Nanobody design against head decoration protein

Target, head decoration protein: MSFIKAENGAVYAPGYFLVHPEDVTRETCTVKADHENVKTATNGGKYVPAGSVIPANDTTAVGILYEDVDVSSGDMPGSVVTRGAVYEDKISPAVDTAAKTALKGITFVATTPAITRPY

Starting nanobody, numbered sequentially along the chain: QVQLQESGGGLVQPGGSLRLSCAASGSLSIFRVMGWYRQAPGKQRELVAAIHSDGGTYYADSVKGRFTISRDNAKNTVYLQMNSLKPEDTAVYYCTAVGLQYYEQYWGQGTQVTVSS

Here is the predicted structure of the unmutated complex.
């Protein structure tokens, strides 16, 4: 586990997108420093945010990154959720349809729609 | 510790065929998924085809019915049979593989495919 402080951005708790954080499967993964969703922190460091699709947002997907991973020094170990329910609208960038198909252990939950009554 | 080596690229006329090969070497004998990306000049890299360890396959819509991915587990090699080639298939084709244990994505160096009359 790496400690990442996004001092000039939001600090996200690990697994913020999980519907039932206590009821998930997490596995160790390698987070690549050239991951498609890598961000630059204000201090010049690089990190891959929690919620990123691992290894990529396509049919190769195996899971959703549990916590931010600092990749300033290169590829680093991370924790990926491979089974569990997630809030789809809390994940950015949005998970592509091909990735959702590959993520067989993940249930994507939409937030409850606003109630509209035609009366 | 894992190396991917592509071969089989080249110049071909429209309507022709090519077969790409990608041999994996190193300590890993099984991958979660192997496949092919392509990137044409000025375009984003796109996943063209993939074969998963359970035998499931994926094809991009632009190549369905023309391309076939297959695997020879004894040789640790994945193949892409490309038929009815079109000028828009011109790109550098990259082999990729994803490991089982840590889901690390490995890349080949790329092979050029050019479809031109």
């Amino acid at each position: 586990m790496s400690f990442i402080k996004a001092e000039n951005g939001a600090v996200y708790a690990p697994g913020y997108f999980l519907v039932h954080p206590e009821d998930v499967t997490r596995e160790t993964c390698t987070v690549k420093a050239d991951h498609e969703n890598v961000k630059t922190a204000t201090n010049g460091g690089k990190y891959v945010p929690a919620g990123s699709v691992i290894p990529a947002n396509d049919t190769t997907a195996v899971g959703i990154l549990y916590e931010d991973v600092d990749v300033s020094s290169g590829d680093m170990p991370g924790s990926v959720v491979t089974r569990g329910a997630v809030y789809e609208d809390k994940i950015s960038p949005a998970v592509d349809t091909a990735a959702k198909t590959a993520l067989k252990g993940i249930t994507f939950v939409a937030t409850t729609p606003a109630i509209t009554r035609p009366y | 510790q894992v190396q991917l080596q592509e071969s089989g690229g080249g110049l071909v006329q429209p309507g022709g065929s090519l077969r790409l090969s990608c041999a994996a070497s190193g300590s890993l004998s099984i991958f979660r998924v192997m496949g092919w990306y392509r990137q044409a000049p000025g375009k984003q890299r796109e996943l063209v085809a993939a074969i998963h360890s359970d035998g499931g396959t994926y094809y991009a819509d632009s190549v369905k019915g023309r391309f076939t991915i297959s695997r020879d587990n004894a040789k640790n090699t994945v193949y892409l049979q490309m038929n009815s080639l079109k000028p828009e298939d011109t790109a550098v084709y990259y082999c990729t593989a994803v490991g089982l244990q840590y889901y690390e994505q490995y890349w080949g160096q790329g092979t050029q495919v050019t479809v031109s009359s």

All structures here are predictions, and the effect of each mutation is inferred from a model's score for the interface rather than measured.

Step 1. Mutating the nanobody from Y to I at position 58 and from Q to I at position 105 is predicted to be highly damaging. In the parent sequence, Y58 in CDR2 packs against target T59, and Q105 in CDR3 rests on target P55. The model cannot place the double mutant with confidence. Isoleucine branches close to the backbone and may reproduce neither the flat face of tyrosine nor the reach of glutamine, but the loss cannot be assigned to either mutation. The starting sequence remains the parent.

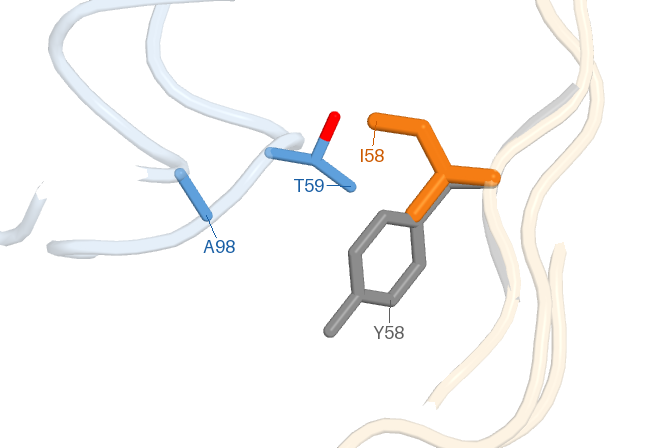
Y to I at position 58, overlaid on the parent pose near target T59 and A98, with the old side chain gray, the new one orange and target residues blue. Only one of the repeated predictions is pictured each time, with dashes for its possible hydrogen bonds; the description keeps to bonds found in a majority of the models.

Step 2. Changing Y to N at position 103, in CDR3, is predicted to weaken binding. The parent's Y103 lies against the target's strands, touching E27, C29, V62 and V80 and forming a hydrogen bond with E27. With asparagine there is no reliable binding pose. This side chain can still form hydrogen bonds, but it is probably too short and polar to cover the largely nonpolar patch under the ring. The mutation is dropped.

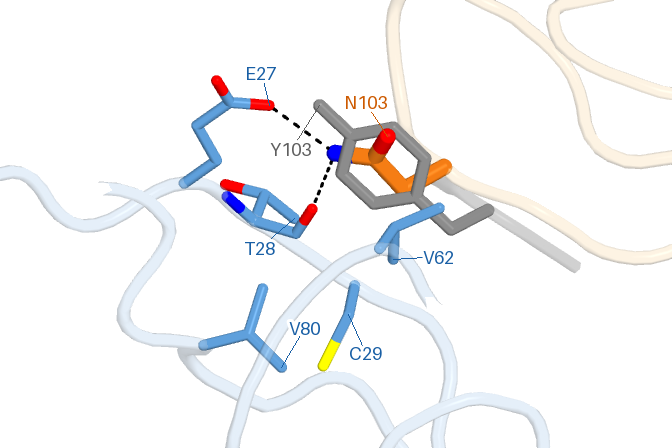
Y to N at position 103, with target E27, T28, C29, V62 and V80.

Step 3. Replacing R with S at position 32, in CDR1, is predicted to destabilize the complex severely. The parent's R32 packs against target V62, whereas the serine variant has no dependable placement. Arginine has a long hydrocarbon stem that can lie against a valine, and serine probably cannot reach that far. The parent sequence is unchanged.

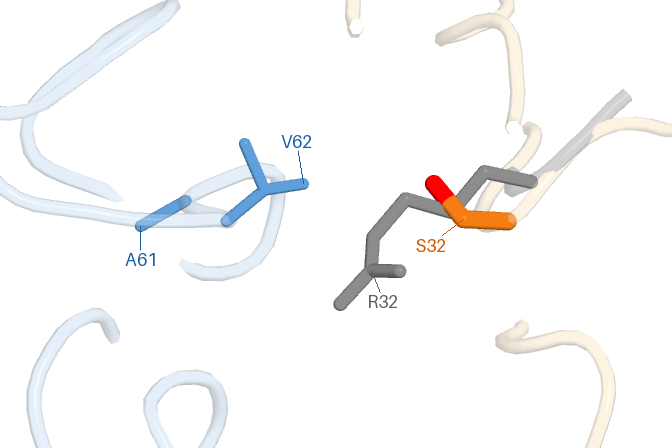
R to S at position 32, with target A61 and V62.

Step 4. The pair Y to R at position 58 and Y to R at position 102 is far inferior by the score. Besides the contact of Y58 with target T59, this alters Y102 in CDR3, which packs on target T28 and C29 and makes a backbone-to-backbone hydrogen bond with target T30. The model finds no convincing pose. A backbone bond does not need a particular side chain, so a likelier cause is the exchange of one or both rings for flexible, charged groups. Neither mutation is kept.

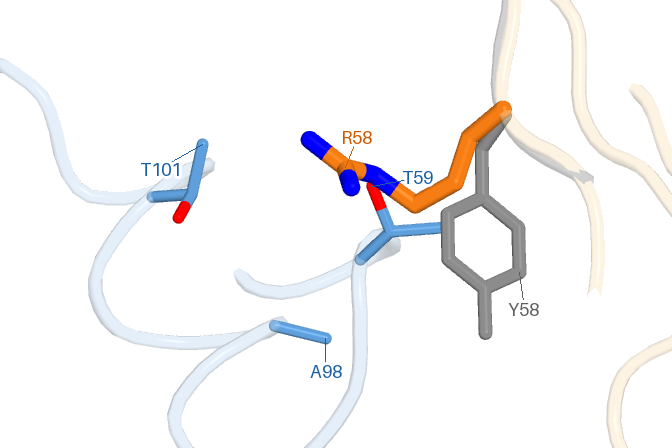
Y to R at position 58, overlaid on the parent pose, with target T59, A98 and T101.

Step 5. Mutating R to Y at position 32 is predicted to be beneficial. Arginine only packs against target V62. Tyrosine keeps that contact, adds packing on target A61 and forms a hydrogen bond to the A61 backbone. Together with step 3, this suggests that the site rewards a side chain large enough to reach V62 and does not need a positive charge. A rigid ring with a polar tip can serve both the nonpolar surface and the exposed backbone. The Y32 variant becomes the parent sequence.

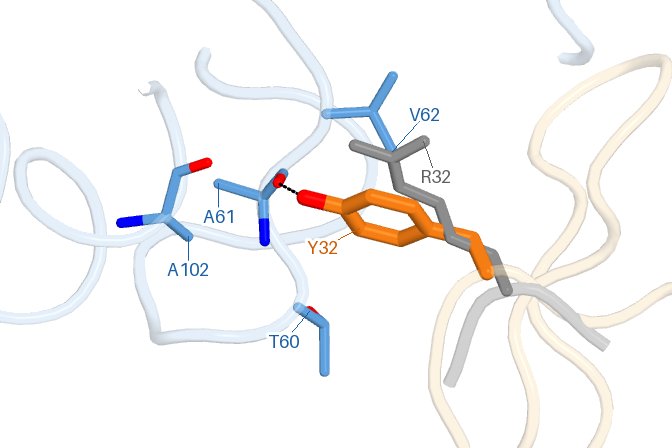
R to Y at position 32, with target T60, A61, V62 and A102.

Step 6. A change from V to Y at position 98, in CDR3, is predicted to be strongly deleterious. The parent's V98 sits against P55 in a target loop, and the tyrosine variant cannot be docked with confidence. Valine is compact, and a much larger ring probably has no room between the two proteins here. V98 stays.

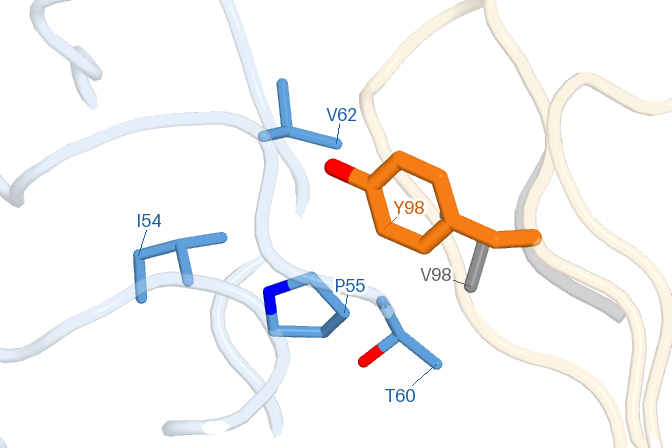
V to Y at position 98, overlaid on the parent pose, with target I54, P55, T60 and V62.

Step 7. Combining Y to R at position 58 with Y to H at position 103 is predicted to weaken binding greatly. In the parent, Y58 contacts target T59, while Y103 hydrogen bonds to target E27 and packs on E27, V62 and V80. The variant's pose is uncertain. Histidine is smaller and more polar than tyrosine, so it may cover the valines poorly. R58 is also present in step 4, but each time it has a partner mutation, so its own cost is unknown. The parent is retained.

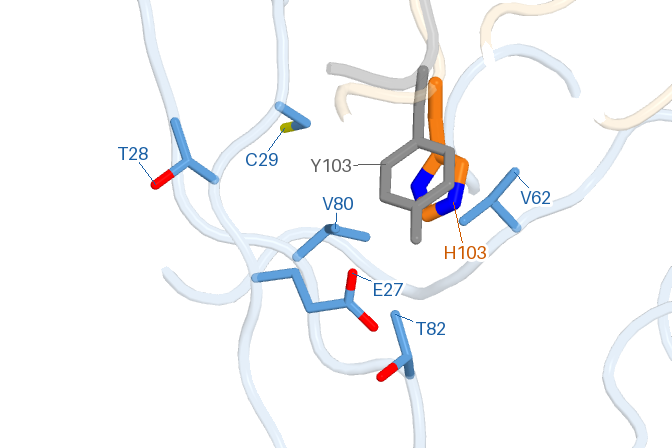
Y to H at position 103, overlaid on the parent pose, with target E27, T28, C29, V62, V80 and T82.

Step 8. Introducing G to E at position 56 and Y to W at position 58, both in CDR2, is predicted to stabilize the complex. G56 has no consistent contact with the target, whereas E56 forms a salt bridge with target K104. W58 keeps the packing of tyrosine on target T59, and its wider ring also reaches A98 in a target helix. Each mutation adds a plausible interaction, and their shares of the gain cannot be separated. Both enter the parent sequence.

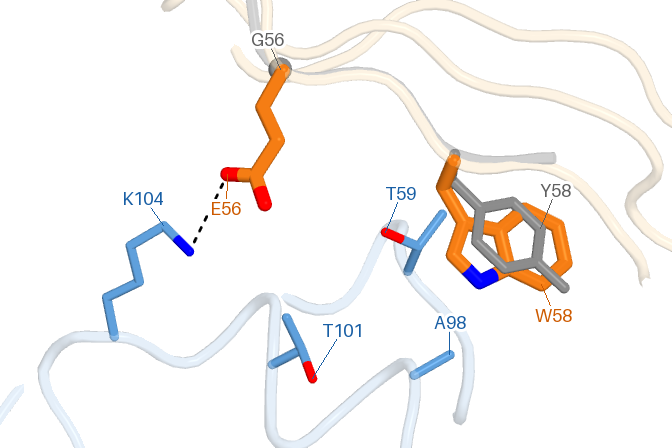
G to E at position 56 and Y to W at position 58, with target T59, A98, T101 and K104.

Step 9. The variant with H to Y at position 52 and Y to W at position 103 is markedly inferior by the score. The parent's H52, in CDR2, packs on target T59 and hydrogen bonds to its backbone. Y103 bonds to target E27 and touches E27, C29 and V62. No trustworthy pose emerges for the variant. Both replacements are larger, so either could crowd the interface, and tyrosine cannot put a hydrogen-bonding atom where histidine does. Both are discarded.

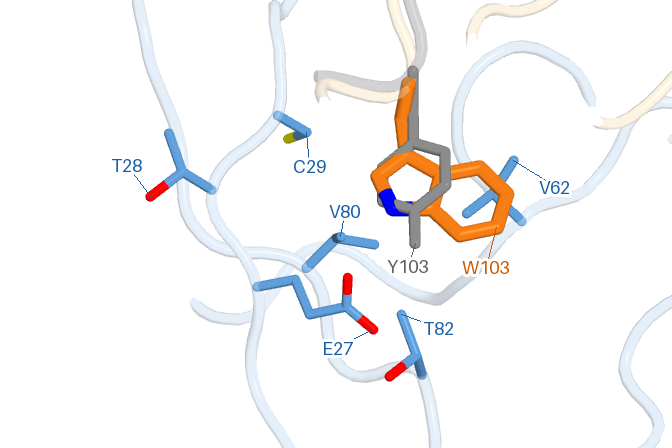
Y to W at position 103, overlaid on the parent pose, with target E27, T28, C29, V62, V80 and T82.

Step 10. Mutating L to Y at position 100 and Y to F at position 103 is predicted to be advantageous. Position 100, in CDR3, makes no lasting target contact with either residue. F103 gives up the hydrogen bond to target E27 and the contact with C29, keeps packing on E27 and V62, and adds V80 and T82. Elsewhere, nanobody E104 gains a hydrogen bond to target T30, and nanobody Y32 stops packing on target A61. The ring may settle better on the strands without its hydroxyl, although an indirect effect of Y100 is also possible. Both mutations are carried forward.

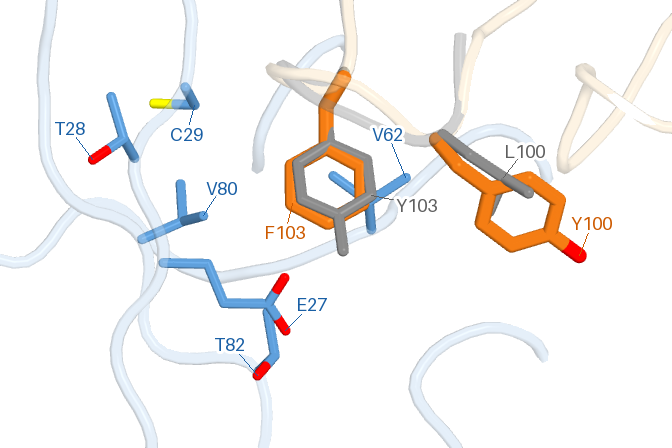
L to Y at position 100 and Y to F at position 103, with target E27, T28, C29, V62, V80 and T82.

Step 11. Changing S to G at position 53 together with F to Y at position 103 is predicted to be deleterious. Position 53, in CDR2, has no regular contact with the target before or after. Y103 recovers the hydrogen bond to target E27 but loses V80 and T82, and nanobody Y32 packs on target A61 again. The restored bond may not make up for the lost packing, but the glycine could equally be responsible. The parent keeps S53 and F103.

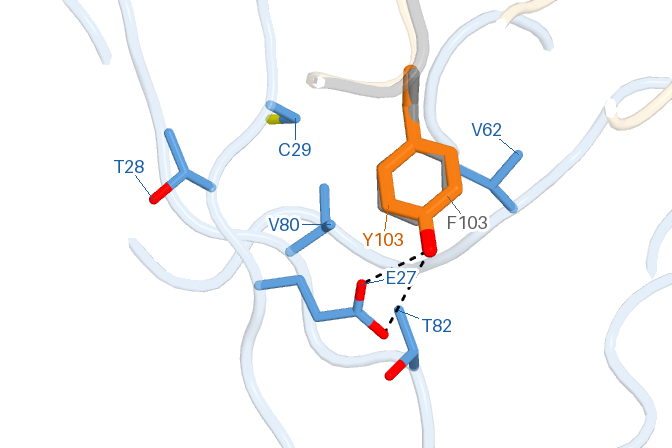
F to Y at position 103, with target E27, T28, C29, V62, V80 and T82.

Step 12. On its own, S to G at position 53 is predicted to destabilize the complex. Neither residue touches the target consistently, so contacts do not explain the result. Glycine may loosen the loop that presents nanobody H52, E56 and W58. Since this mutation is harmful alone, the loss in step 11 cannot be taken as proof that phenylalanine is better than tyrosine at position 103. S53 is kept.

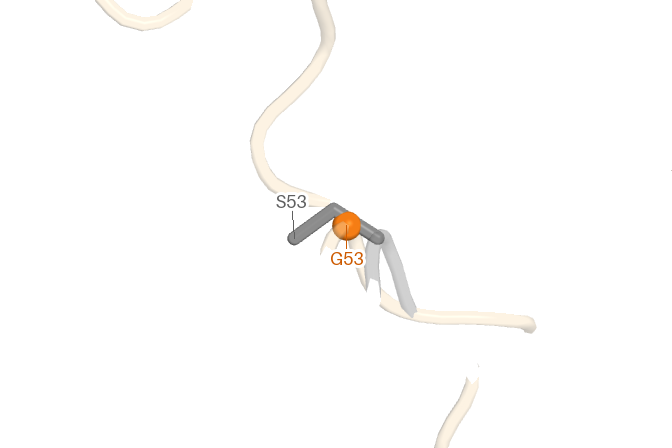
S to G at position 53, with no target residue close enough to be drawn.

Step 13. Replacing G with A at position 99, in CDR3, is predicted to be neutral. Neither glycine nor alanine makes a persistent target contact, and the loop appears to accommodate the extra methyl group. With no gain, the parent sequence keeps G99.

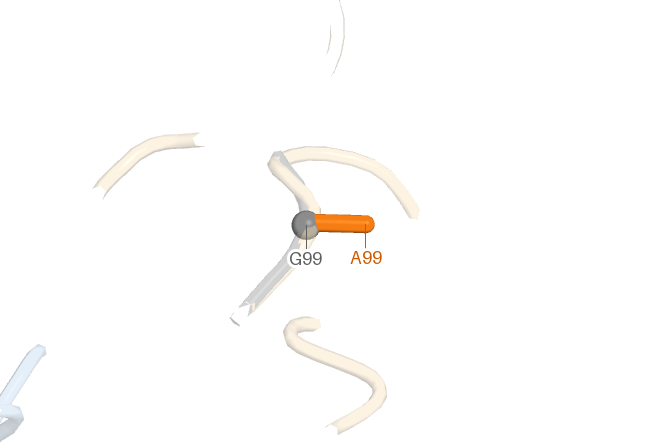
G to A at position 99, with no target residue close enough to be drawn.

Step 14. Pairing V to W at position 33 with Y to S at position 102 is predicted to be very damaging. In the parent, V33 in CDR1 packs on target T60, and Y102 covers target T28 and C29 while pairing its backbone with T30. The model cannot settle on a pose for the variant. Tryptophan may be too bulky against the T60 loop, and serine removes the ring that lies on the strand. Either could account for the loss, and neither is adopted.

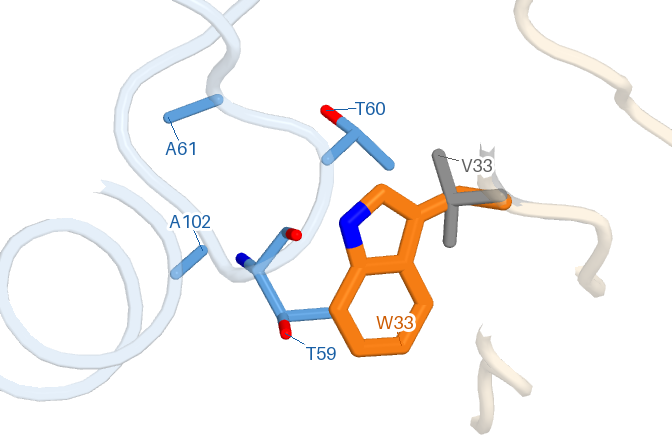
V to W at position 33, overlaid on the parent pose, with target T59, T60, A61 and A102.

Step 15. Mutating A to L at position 50, in CDR2, is predicted to weaken binding sharply. A50 only grazes target T59, and the leucine variant has no well-defined pose. A slight contact need not mean spare room. Nanobody L47, H52 and W58 already surround T59, so leucine probably crowds the threonine or these neighbors. A50 remains.

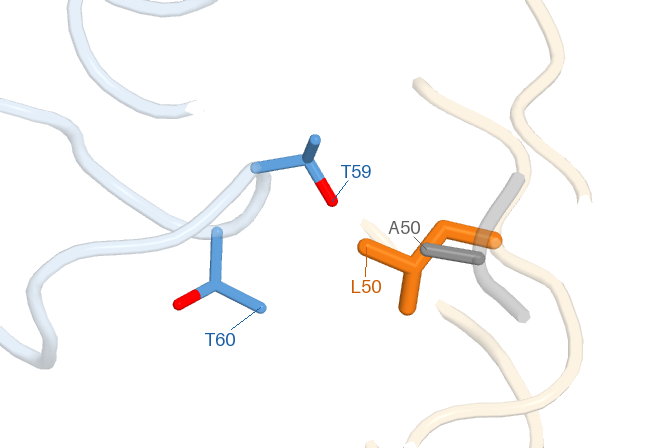
A to L at position 50, with target T59 and T60.

Step 16. The combination of A to D at position 50 and F to R at position 103 is predicted to be severely deleterious. The parent's light contact between A50 and target T59, and the packing of F103 on target E27, V62, V80 and T82, give way to an unreliable pose. Aspartate would put a charge in a tight space near the target's own D58. Arginine could in principle pair with target E27, but it would also bring a charge onto the two valines. The two effects cannot be separated, and the parent stands.

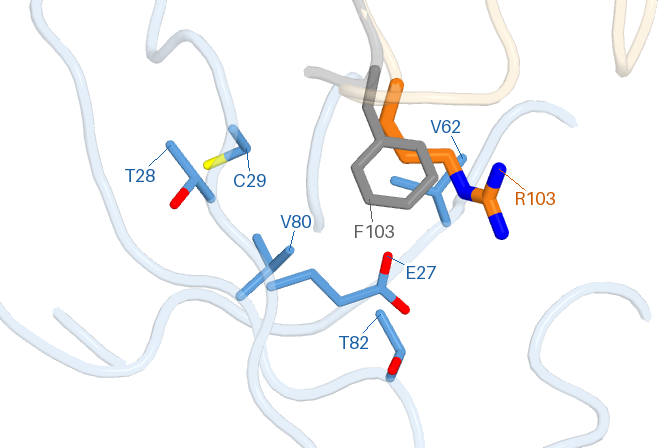
F to R at position 103, overlaid on the parent pose, with target E27, T28, C29, V62, V80 and T82.

The best design is the one from step 10, which carries Y32, E56, W58, Y100 and F103. It is far superior to the starting nanobody by the score, and its interface is predicted with confidence.

Final sequence: QVQLQESGGGLVQPGGSLRLSCAASGSLSIFYVMGWYRQAPGKQRELVAAIHSDGETWYADSVKGRFTISRDNAKNTVYLQMNSLKPEDTAVYYCTAVGYQYFEQYWGQGTQVTVSS

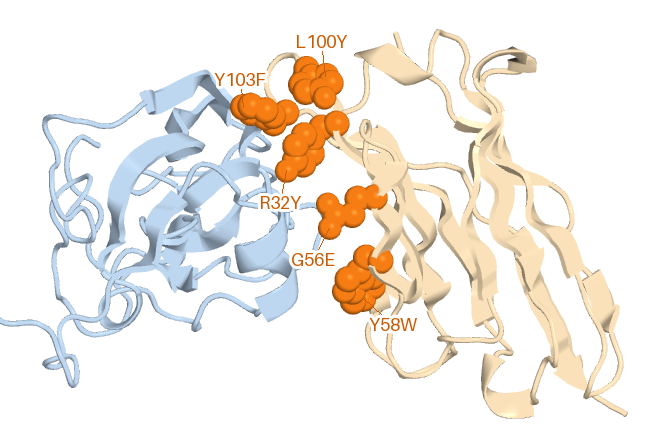
The whole final complex, with the target pale blue, the nanobody pale orange and the side chains that differ from the start as orange spheres.

The predictions favor a binder that covers the target's strands with aromatic rings. Nanobody Y102 lies on target T28 and C29 and pairs its backbone with T30, which nanobody E104 also hydrogen bonds. Position 103 suits a six-membered ring, phenylalanine in the best design, against target E27, V62, V80 and T82. Asparagine is unfavorable there, and histidine, tryptophan and arginine appear only in losing pairs. Position 32 favors tyrosine, which packs on target V62 and, in the final model, bonds to the backbone of A61 and A102.

Around the target loop from P55 to T60, the predictions favor a close fit. Nanobody Y37 hydrogen bonds to target D58, L47 packs on D58 and T59, H52 bonds to T59, V33 meets T60, and Q105 rests on P55. At the edge of this patch, nanobody W58 reaches from target T59 to A98 and E56 pairs with target K104, a combination that is favorable as a pair. The changes to avoid are added bulk at nanobody positions 50 and 98, a short side chain at 32 or 103, and glycine at 53. More tentatively, the predictions also argue against enlarging positions 33 and 52 or removing the rings at 58 and 102.